# Antibody design against an anti-anti-sigma regulatory factor

The target is an anti-anti-sigma regulatory factor from Magnetococcaceae: MTFSDSGEIVVTQNDSETVIRVRGRFNVQQLFEVNNIRPSDQPNHSYIIDLTETEFLDSSGMGIILRLREQVSGTKENMVIRNARPGIRRLLETVQFDKLFTVL

The starting antibody Fv, numbered sequentially along its heavy (H:) and light (L:) chains: VH: QVQLQQSGAELVRPGTSVKISCKASGYSITDHKMGWVKQRPGHGLEWIGDIVAGIDLINYNEKFKGKATLTADTSSSTAYMQLSSLTSEDSAVYFCATVHKKRLYWGQGTTLTVSS VL: DIQMTQSSSSFSVSLGDRTTITCKASEDISKYVAWFQQKPGNAPRLLISGASTLRTGVPSRFSGSGSGKDYTLSITSLQTEDVATYYCQQDYTDSTTFGGGTKLEIK

This is the structural model for those sequences.
């Protein structure tokens, strides 16, 4: 059971992009907010998962990222993961997220 | 209003299986983790495992692998825990629990008695 | 798995006294600690999360502190309604664990 306040999520959306920023721990606590992200009707819309302030990513966090891709019918071209710290970046590469997302 | 309603008390024989239910209302079980906790007199609280139905993720306490099986039926908004190969060590109160909007909610508990 | 040890299984305390309950983790858990109160016949009640964050509706006589492996729950000015068993829990890892519990009794 996860009871500690371990992370924050901020979602911003405009006509061209949706940016999901997670501060601290990216885990199951972000699932509700991610489930409520509405797919854009705009052509060429990009979804950006910004990990600049993300200190930790676990299997539930990776599952949430995959669910977001399914939820918005994303492609490698319009699904971006950016600014992962070295440990998280190695994890993303190990599980081959670079085949499903543009990892920057 | 978030509420967790568990199935009723069980009296069963050793070697059998039992399935305890936890029906959730007031929220979507696909949005949150559902956890299961065991409490025996004299042994305190033990985490059994949790299920995140929205991403098909199940985590078990190693001690309960092979003993407990967690499932969920999102159409009926119900989580289940099956306990197999029951022994007297499995006699306990079992709770389901979830966190919704930073508040912790518990089921009322299900008492399991395994009697030889 | 991370072990959570509560070294005392019970205390006898006087009303109005200050008491502390300790919990030691087998590894550094970075303040990912919760404290629960449980009375017979009830589900546990969350008092404190994140080692020191007091939950809504919990009296201010409860407080938590600690870092690394060592954490405490403090109760100042003990009241009769504080007679209960108290559990610590780590939620640092996916494999969360509870301490063995500490029962408070009135002298």
């Amino acid at each position: 059971m996860t009871f500690s306040d371990s992370g924050e999520i901020v979602v911003t959306q405009n006509d061209s992009e949706t940016v999901i920023r997670v501060r601290g721990r990216f885990n199951v606590q972000q699932l509700f907010e991610v489930n409520n992200i509405r797919p854009s009707d705009q052509p060429n819309h990009s979804y950006i998962i910004d990990l600049t302030e993300t200190e930790f990513l676990d299997s539930s966090g990776m599952g949430i990222i995959l669910r977001l891709r399914e939820q918005v019918s994303g492609t490698k071209e319009n699904m971006v993961i950016r600014n992962a710290r070295p440990g998280i970046r190695r994890l993303l590469e190990t599980v081959q997220f670079d085949k499903l997302f543009t990892v920057l | 209003q978030v509420q967790l309603q568990q199935s009723g008390a069980e009296l069963v024989r050793p070697g059998t299986s039992v399935k305890i239910s936890c029906k959730a209302s007031g929220y979507s079980i696909t949005d949150h983790k559902m956890g299961w906790v065991k409490q025996r007199p004299g042994h305190g609280l033990e985490w059994i495992g949790d299920i995140v139905a929205g991403i098909d993720l199940i985590n078990y306490n190693e001690k309960f692998k092979g003993k407990a099986t967690l499932t969920a039926d999102t159409s009926s908004s119900t989580a289940y825990m099956q306990l197999s190969s029951l022994t007297s060590e499995d006699s306990a109160v079992y709770f389901c629990a979830t966190v919704h909007k930073k508040r912790l909610y518990w089921g009322q508990g299900t008492t399991l008695t395994v009697s030889s | 798995d991370i072990q959570m040890t509560q070294s005392s299984s019970s205390f006898s305390v006087s009303l109005g006294d200050r008491t502390t309950i300790t919990c030691k983790a087998s590894e550094d858990i970075s303040k990912y600690v919760a404290w629960f109160q449980q009375k017979p016949g009830n589900a546990p009640r969350l008092l404190i999360s994140g080692a020191s964050t007091l939950r809504t509706g919990v009296p201010s006589r409860f407080s938590g502190s600690g870092s690394g492996k060592d954490y405490t729950l403090s109760i100042t000015s003990l009241q009769t309604e504080d007679v209960a068993t108290y559990y610590c829990q780590q939620d640092y890892t996916d494999s969360t664990t509870f301490g063995g519990g500490t029962k408070l009794e009135i002298k």

All structures and binding outcomes here are computer predictions, not measurements.

## The target's N-terminus and helical face

The first candidate combines L:Y32F, L:R55Q and L:T96I. L:Tyr32 lies against target Ser4, Ser6 and Arg25, L:Arg55 has no stable contact, and L:Thr96 grazes target Met1. Computed binding goes down. L:Ile96 now packs against Met1, but L:Phe32 loses Ser6 and the backbone hydrogen bond from L:Tyr92 to Arg25 disappears. Those losses may outweigh the gain.

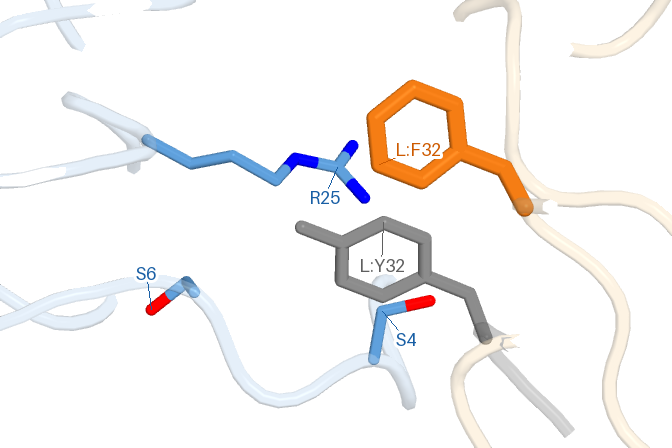
L:Y32F beside target Ser4, Ser6 and Arg25, with the old side chain gray, the new one orange and target residues blue. Here and below, any dashes link polar atoms that lie close in one sampled model; some don't hold up in repeat predictions, and the text doesn't count them.

Next come H:G54A and L:A34M. The backbone of H:Gly54 hydrogen-bonds to target Arg67, and L:Ala34 touches target Phe3. The pair is predicted to improve binding and becomes the running best. H:Ala54 keeps its bond and adds packing against Leu31 and Arg67, while L:Met34 stays on Phe3. Either larger nonpolar side chain may be filling spare room.

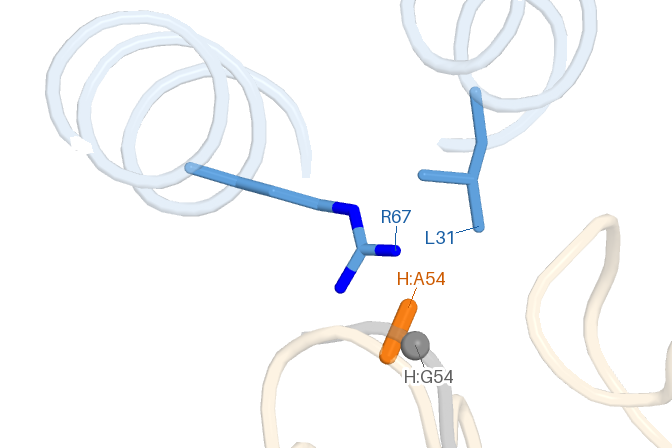
H:G54A with target Leu31 and Arg67.

H:K33I, H:V52A and L:D91R are tried together. H:Lys33 hydrogen-bonds to target Thr2, H:Val52 covers target Val28, and L:Asp91 hydrogen-bonds to Phe3 and Ser4. The calculation strongly disfavors this candidate, and no reliable pose emerges. Replacing the aspartate with a long, positive arginine could disrupt the grip on the N-terminus, though all three substitutions are suspects.

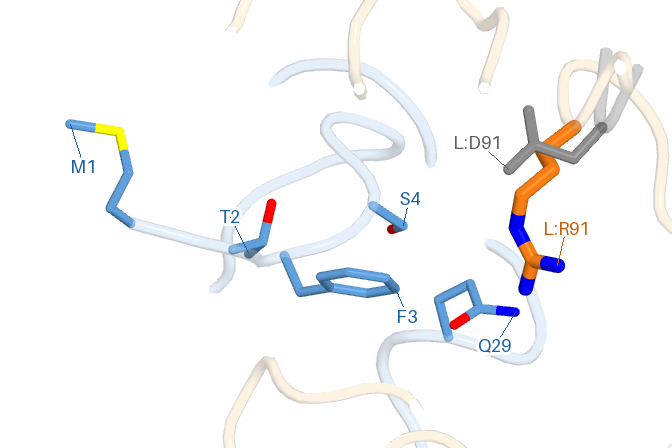
L:D91R among target Met1, Thr2, Phe3, Ser4 and Gln29.

H:D31I and H:I55T alter the contacts with the target's helices. H:Asp31 rests on target Phe32 and hydrogen-bonds to Asn35, while H:Ile55 packs against Ser60, Gly63 and Arg67. Computed binding falls sharply, and the antibody cannot be placed with confidence. Isoleucine cannot make the side-chain hydrogen bond, and threonine offers less nonpolar surface, so both may hurt.

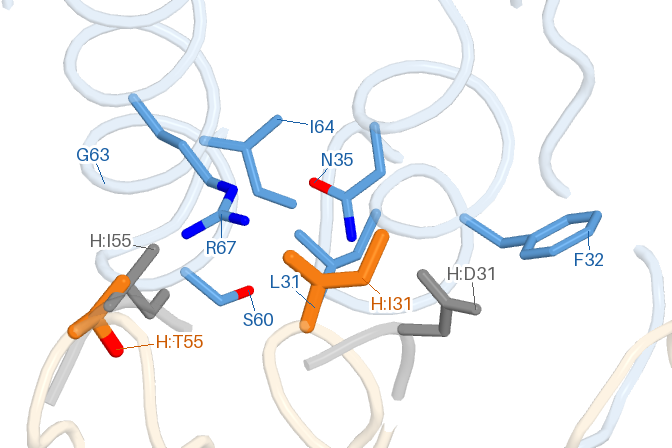
H:D31I and H:I55T laid onto the earlier design's pose, near target Phe32, Asn35, Ser60 and Arg67.

H:I55T returns with H:K101P, which replaces a lysine that only brushes target Phe32. This is a much poorer predicted binder, again without a trustworthy pose. The shared threonine comes under suspicion, but proline could also distort CDR-H3.

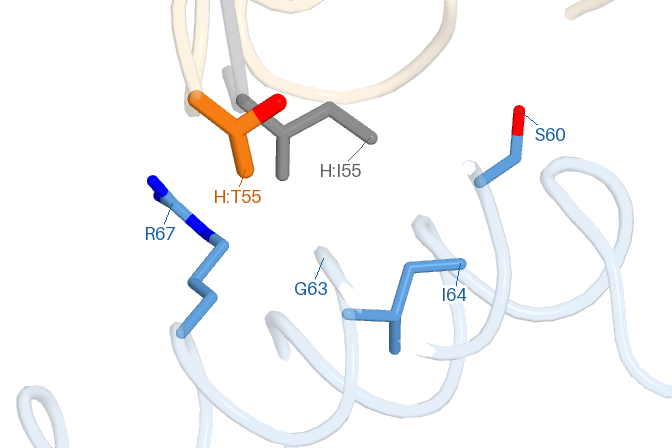
H:I55T beside target Ser60, Gly63, Ile64 and Arg67.

Another candidate joins H:D31P, L:Y92S and L:T96G. H:Asp31 holds target Phe32 and Asn35, the L:Tyr92 backbone bonds to Arg25, and L:Thr96 just reaches Met1. The set is predicted to diminish binding greatly. With no dependable pose, the cause is uncertain, although proline and glycine can both change loop shape.

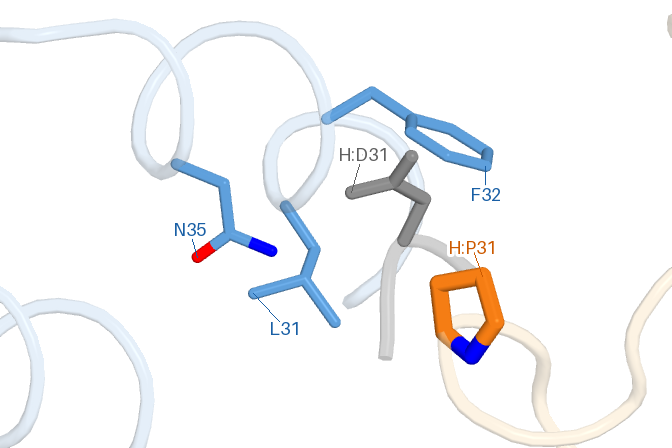
H:D31P with target Leu31, Phe32 and Asn35.

H:D31G, H:V99I and L:Y32F follow. Besides H:Asp31, they replace H:Val99, which touches target Phe3, and L:Tyr32, which lies on Ser4 and Arg25 and hydrogen-bonds to Ser6. Computed binding drops steeply, leaving the pose unresolved. Losing the aspartate is a recurring suspect, but it has never been changed alone.

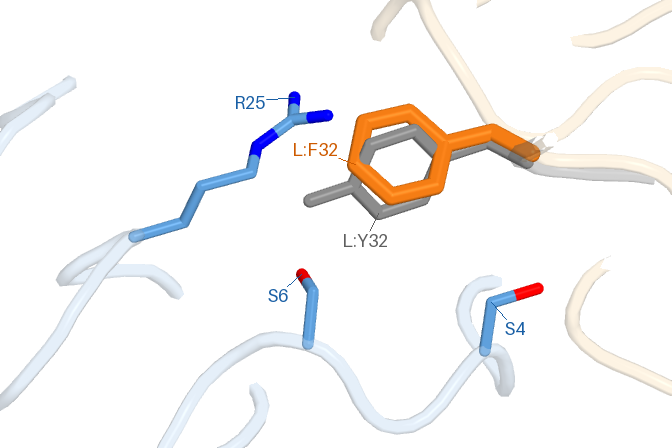
L:Y32F laid onto the earlier design's pose, near target Ser4, Ser6 and Arg25.

L:Y32F is now paired with L:T53K, at a threonine with no lasting target contact. The calculation favors this candidate, making it the running best. L:Phe32 gives up the Ser6 bond but packs against target Ser4, Asp5 and Arg25, and H:His32 gains contact with target Phe32. L:Lys53 has no stable partner, though its charge may suit the acidic Asp5. Since L:Y32F also appears in disfavored candidates, its companions evidently matter.

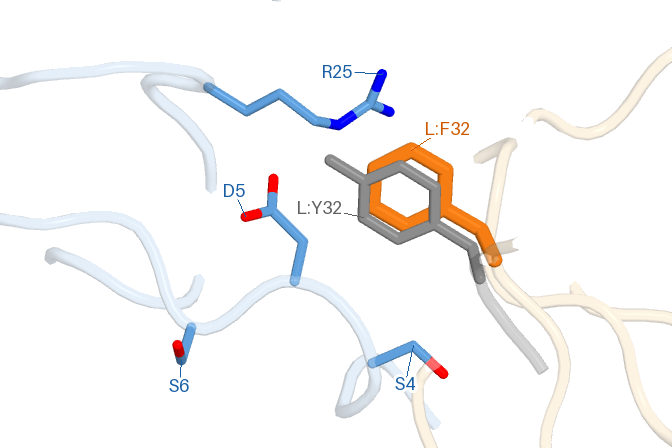
L:Y32F with target Ser4, Asp5, Ser6 and Arg25.

## The heavy-chain loops and their neighbors

H:T30A, H:V99N and L:S30K come next. The H:Thr30 backbone bonds to target Asn35, H:Val99 touches Phe3, and L:Ser30 has no regular partner. Together they are predicted to impair binding severely. H:Asn99 still meets Phe3 and L:Lys30 stays free, but H:Ala30 loses the Asn35 bond, and H:Ala54 no longer packs against Leu31 or Arg67. A loosened hold on the helices is a plausible reason.

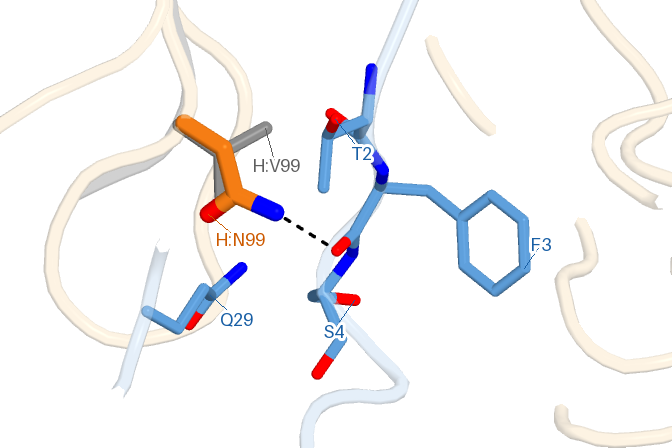
H:V99N near target Thr2, Phe3, Ser4 and Gln29, with the old binder laid onto the new pose.

The following candidate carries H:I55L and L:Y92F. H:Ile55 covers target Ser60, Gly63 and Arg67, and L:Tyr92 makes its backbone bond to Arg25. It is a far poorer predicted binder. H:Leu55 additionally reaches Leu31 and Ile64, L:Phe92 trades its bond for packing on Phe56, and L:Asp91 takes up Arg25. Meanwhile H:Thr30 releases Asn35 and H:His32 leaves target Phe32, losses shared with the previous candidate that may explain the drop.

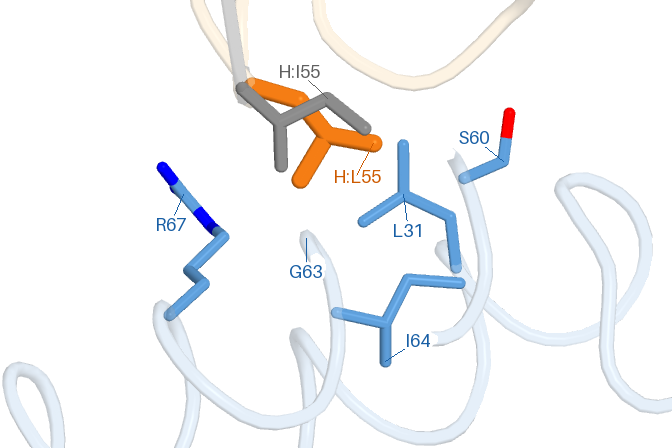
H:I55L among target Leu31, Ser60, Gly63, Ile64 and Arg67.

H:I55L and H:V99N are then combined with H:H100D, replacing a histidine that packs against target Phe32. Computed binding goes up, and this becomes the running best. H:Leu55 adds Ile64, and H:Asn99 hydrogen-bonds to the Thr2 backbone while retaining Phe3. H:Asp100 makes only glancing contacts, but neighboring H:Lys101 moves to Ser6 and Gln29 and hydrogen-bonds to Gln30. The rearranged CDR-H3 probably helps, and two substitutions from disfavored candidates fit in this setting.

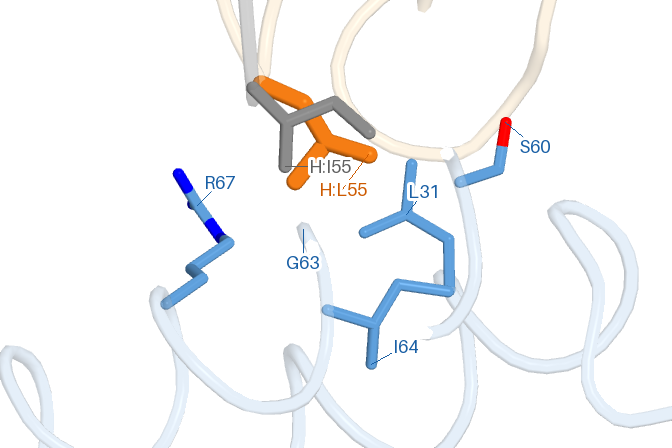
H:I55L with target Ser60, Gly63, Ile64 and Arg67.

H:D31Y, H:L55I and L:F32R change the residues contacting target Asn35, Ile64 and Arg25, respectively. The calculation disfavors them. H:Tyr31 preserves a bond to Asn35, but H:Thr30 loses its own, H:Ile55 falls short of Ile64, and L:Arg32 sits beside the likewise positive Arg25. Repulsion and reduced packing could both contribute.

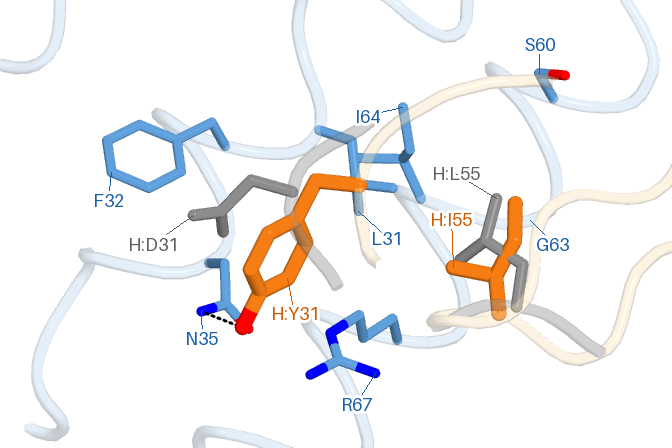
H:L55I and H:D31Y near target Phe32, Asn35, Ile64 and Arg67.

## Around target Thr2 and Phe3

H:K33A accompanies L:T93E. H:Lys33 touches target Met1 and Val28 and hydrogen-bonds to Thr2, whereas L:Thr93 has no steady partner. The pair is predicted to boost binding and is carried forward as the running best. H:Ala33 keeps only Val28, and L:Glu93 remains unengaged, but the pose shifts. The H:Gly35 backbone now bonds to Thr2, and Phe3 reaches framework residues H:Val37 and H:Trp47. Removing the long lysine probably lets the N-terminus settle deeper between the antibody domains.

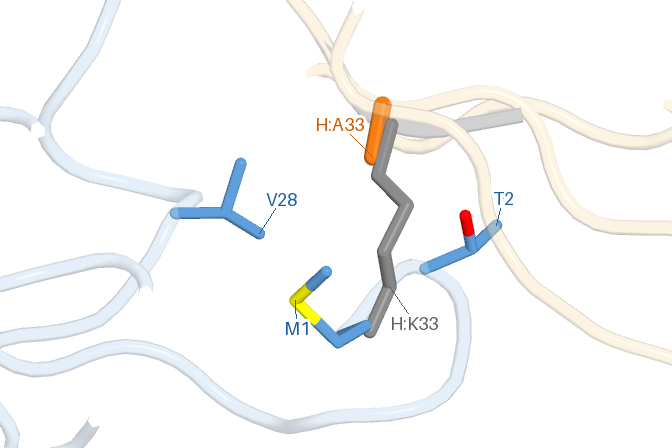
H:K33A with target Met1, Thr2 and Val28.

H:D31N and H:A33K follow. H:Asp31 hydrogen-bonds to target Phe32 through its backbone and also to Asn35, while H:Ala33 touches Val28. Computed binding goes down sharply. In a shifted pose, H:Lys33 regains Thr2 but H:Gly35 loses it. H:Asn31 keeps Asn35 yet leaves target Phe32, and the helix contacts of H:Thr30 and H:His32 vanish. The lysine may obstruct the deeper fit, though the asparagine could share the blame.

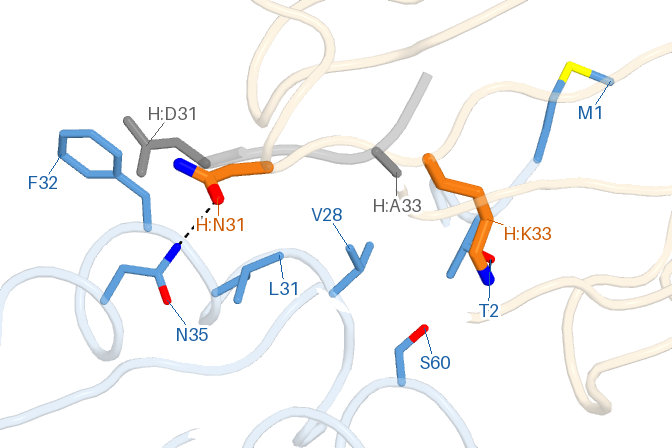
H:D31N and H:A33K near target Thr2, Val28, Phe32 and Asn35.

H:G35R and L:D94T replace the glycine bonded to target Thr2 and an aspartate close to the similarly charged Asp58. The result is a poorer predicted binder. L:Thr94 removes that like-charge pairing, but the pose shifts, with H:Arg35 lying against Met1. The glycine's bond to Thr2 is gone, and Phe3 leaves H:Val37 and H:Trp47. Arginine likely crowds the pocket.

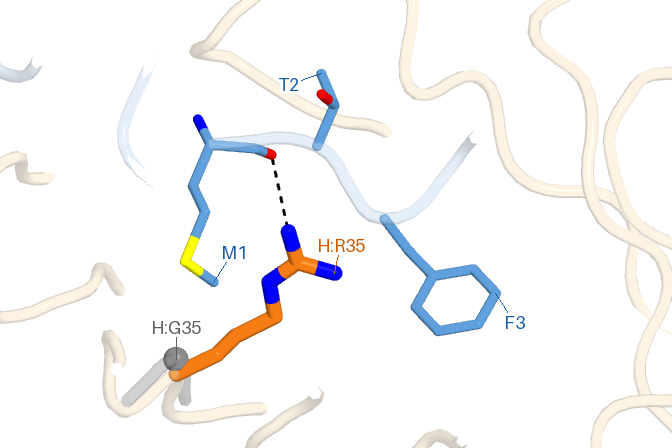
H:G35R with target Met1, Thr2 and Phe3.

## What the target wants

The best design overall carries H:K33A, H:G54A, H:I55L, H:V99N, H:H100D, L:Y32F, L:A34M, L:T53K and L:T93E. It is a far better predicted binder than the start, with a confidently modelled interface.

Its sequence is: VH: QVQLQQSGAELVRPGTSVKISCKASGYSITDHAMGWVKQRPGHGLEWIGDIVAALDLINYNEKFKGKATLTADTSSSTAYMQLSSLTSEDSAVYFCATNDKKRLYWGQGTTLTVSS VL: DIQMTQSSSSFSVSLGDRTTITCKASEDISKFVMWFQQKPGNAPRLLISGASKLRTGVPSRFSGSGSGKDYTLSITSLQTEDVATYYCQQDYEDSTTFGGGTKLEIK

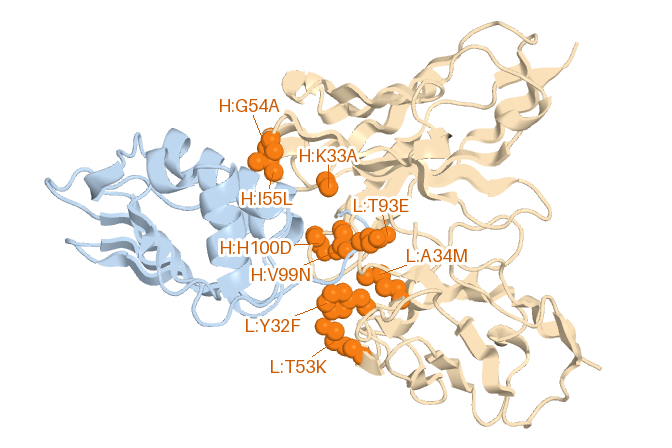
The whole final complex, with the target pale blue, the binder pale orange and side chains that differ from the start as orange spheres.

Because substitutions always come in groups, individual preferences remain inferences. The predictions favor a roomy, nonpolar pocket for target Phe3, lined by H:Val37, H:Trp47, H:Leu104, H:Trp106 and L:Met34, with small residues at H:33 and H:35. The surrounding N-terminus takes polar partners: H:Asp50 and H:Asn99 bond to Thr2, while L:Lys53 and L:Arg55 form salt bridges with Asp5. Target Arg25 suits acidic L:Asp91 and aromatic L:Phe32.

On the helices, the favored arrangement keeps H:Thr30 and H:Asp31 bonded to Asn35, H:His32 against target Phe32, and H:Lys101 paired with Glu33. Nonpolar H:Ala54 and H:Leu55 cover Leu31, Ile64 and Arg67.

The predictions argue against bulk at H:33 or H:35, positive charge beside Arg25, threonine at H:55 and replacement of H:Asp31. Extra contacts in one place often fail to raise computed binding when the hold on target Phe32 and Asn35 slips.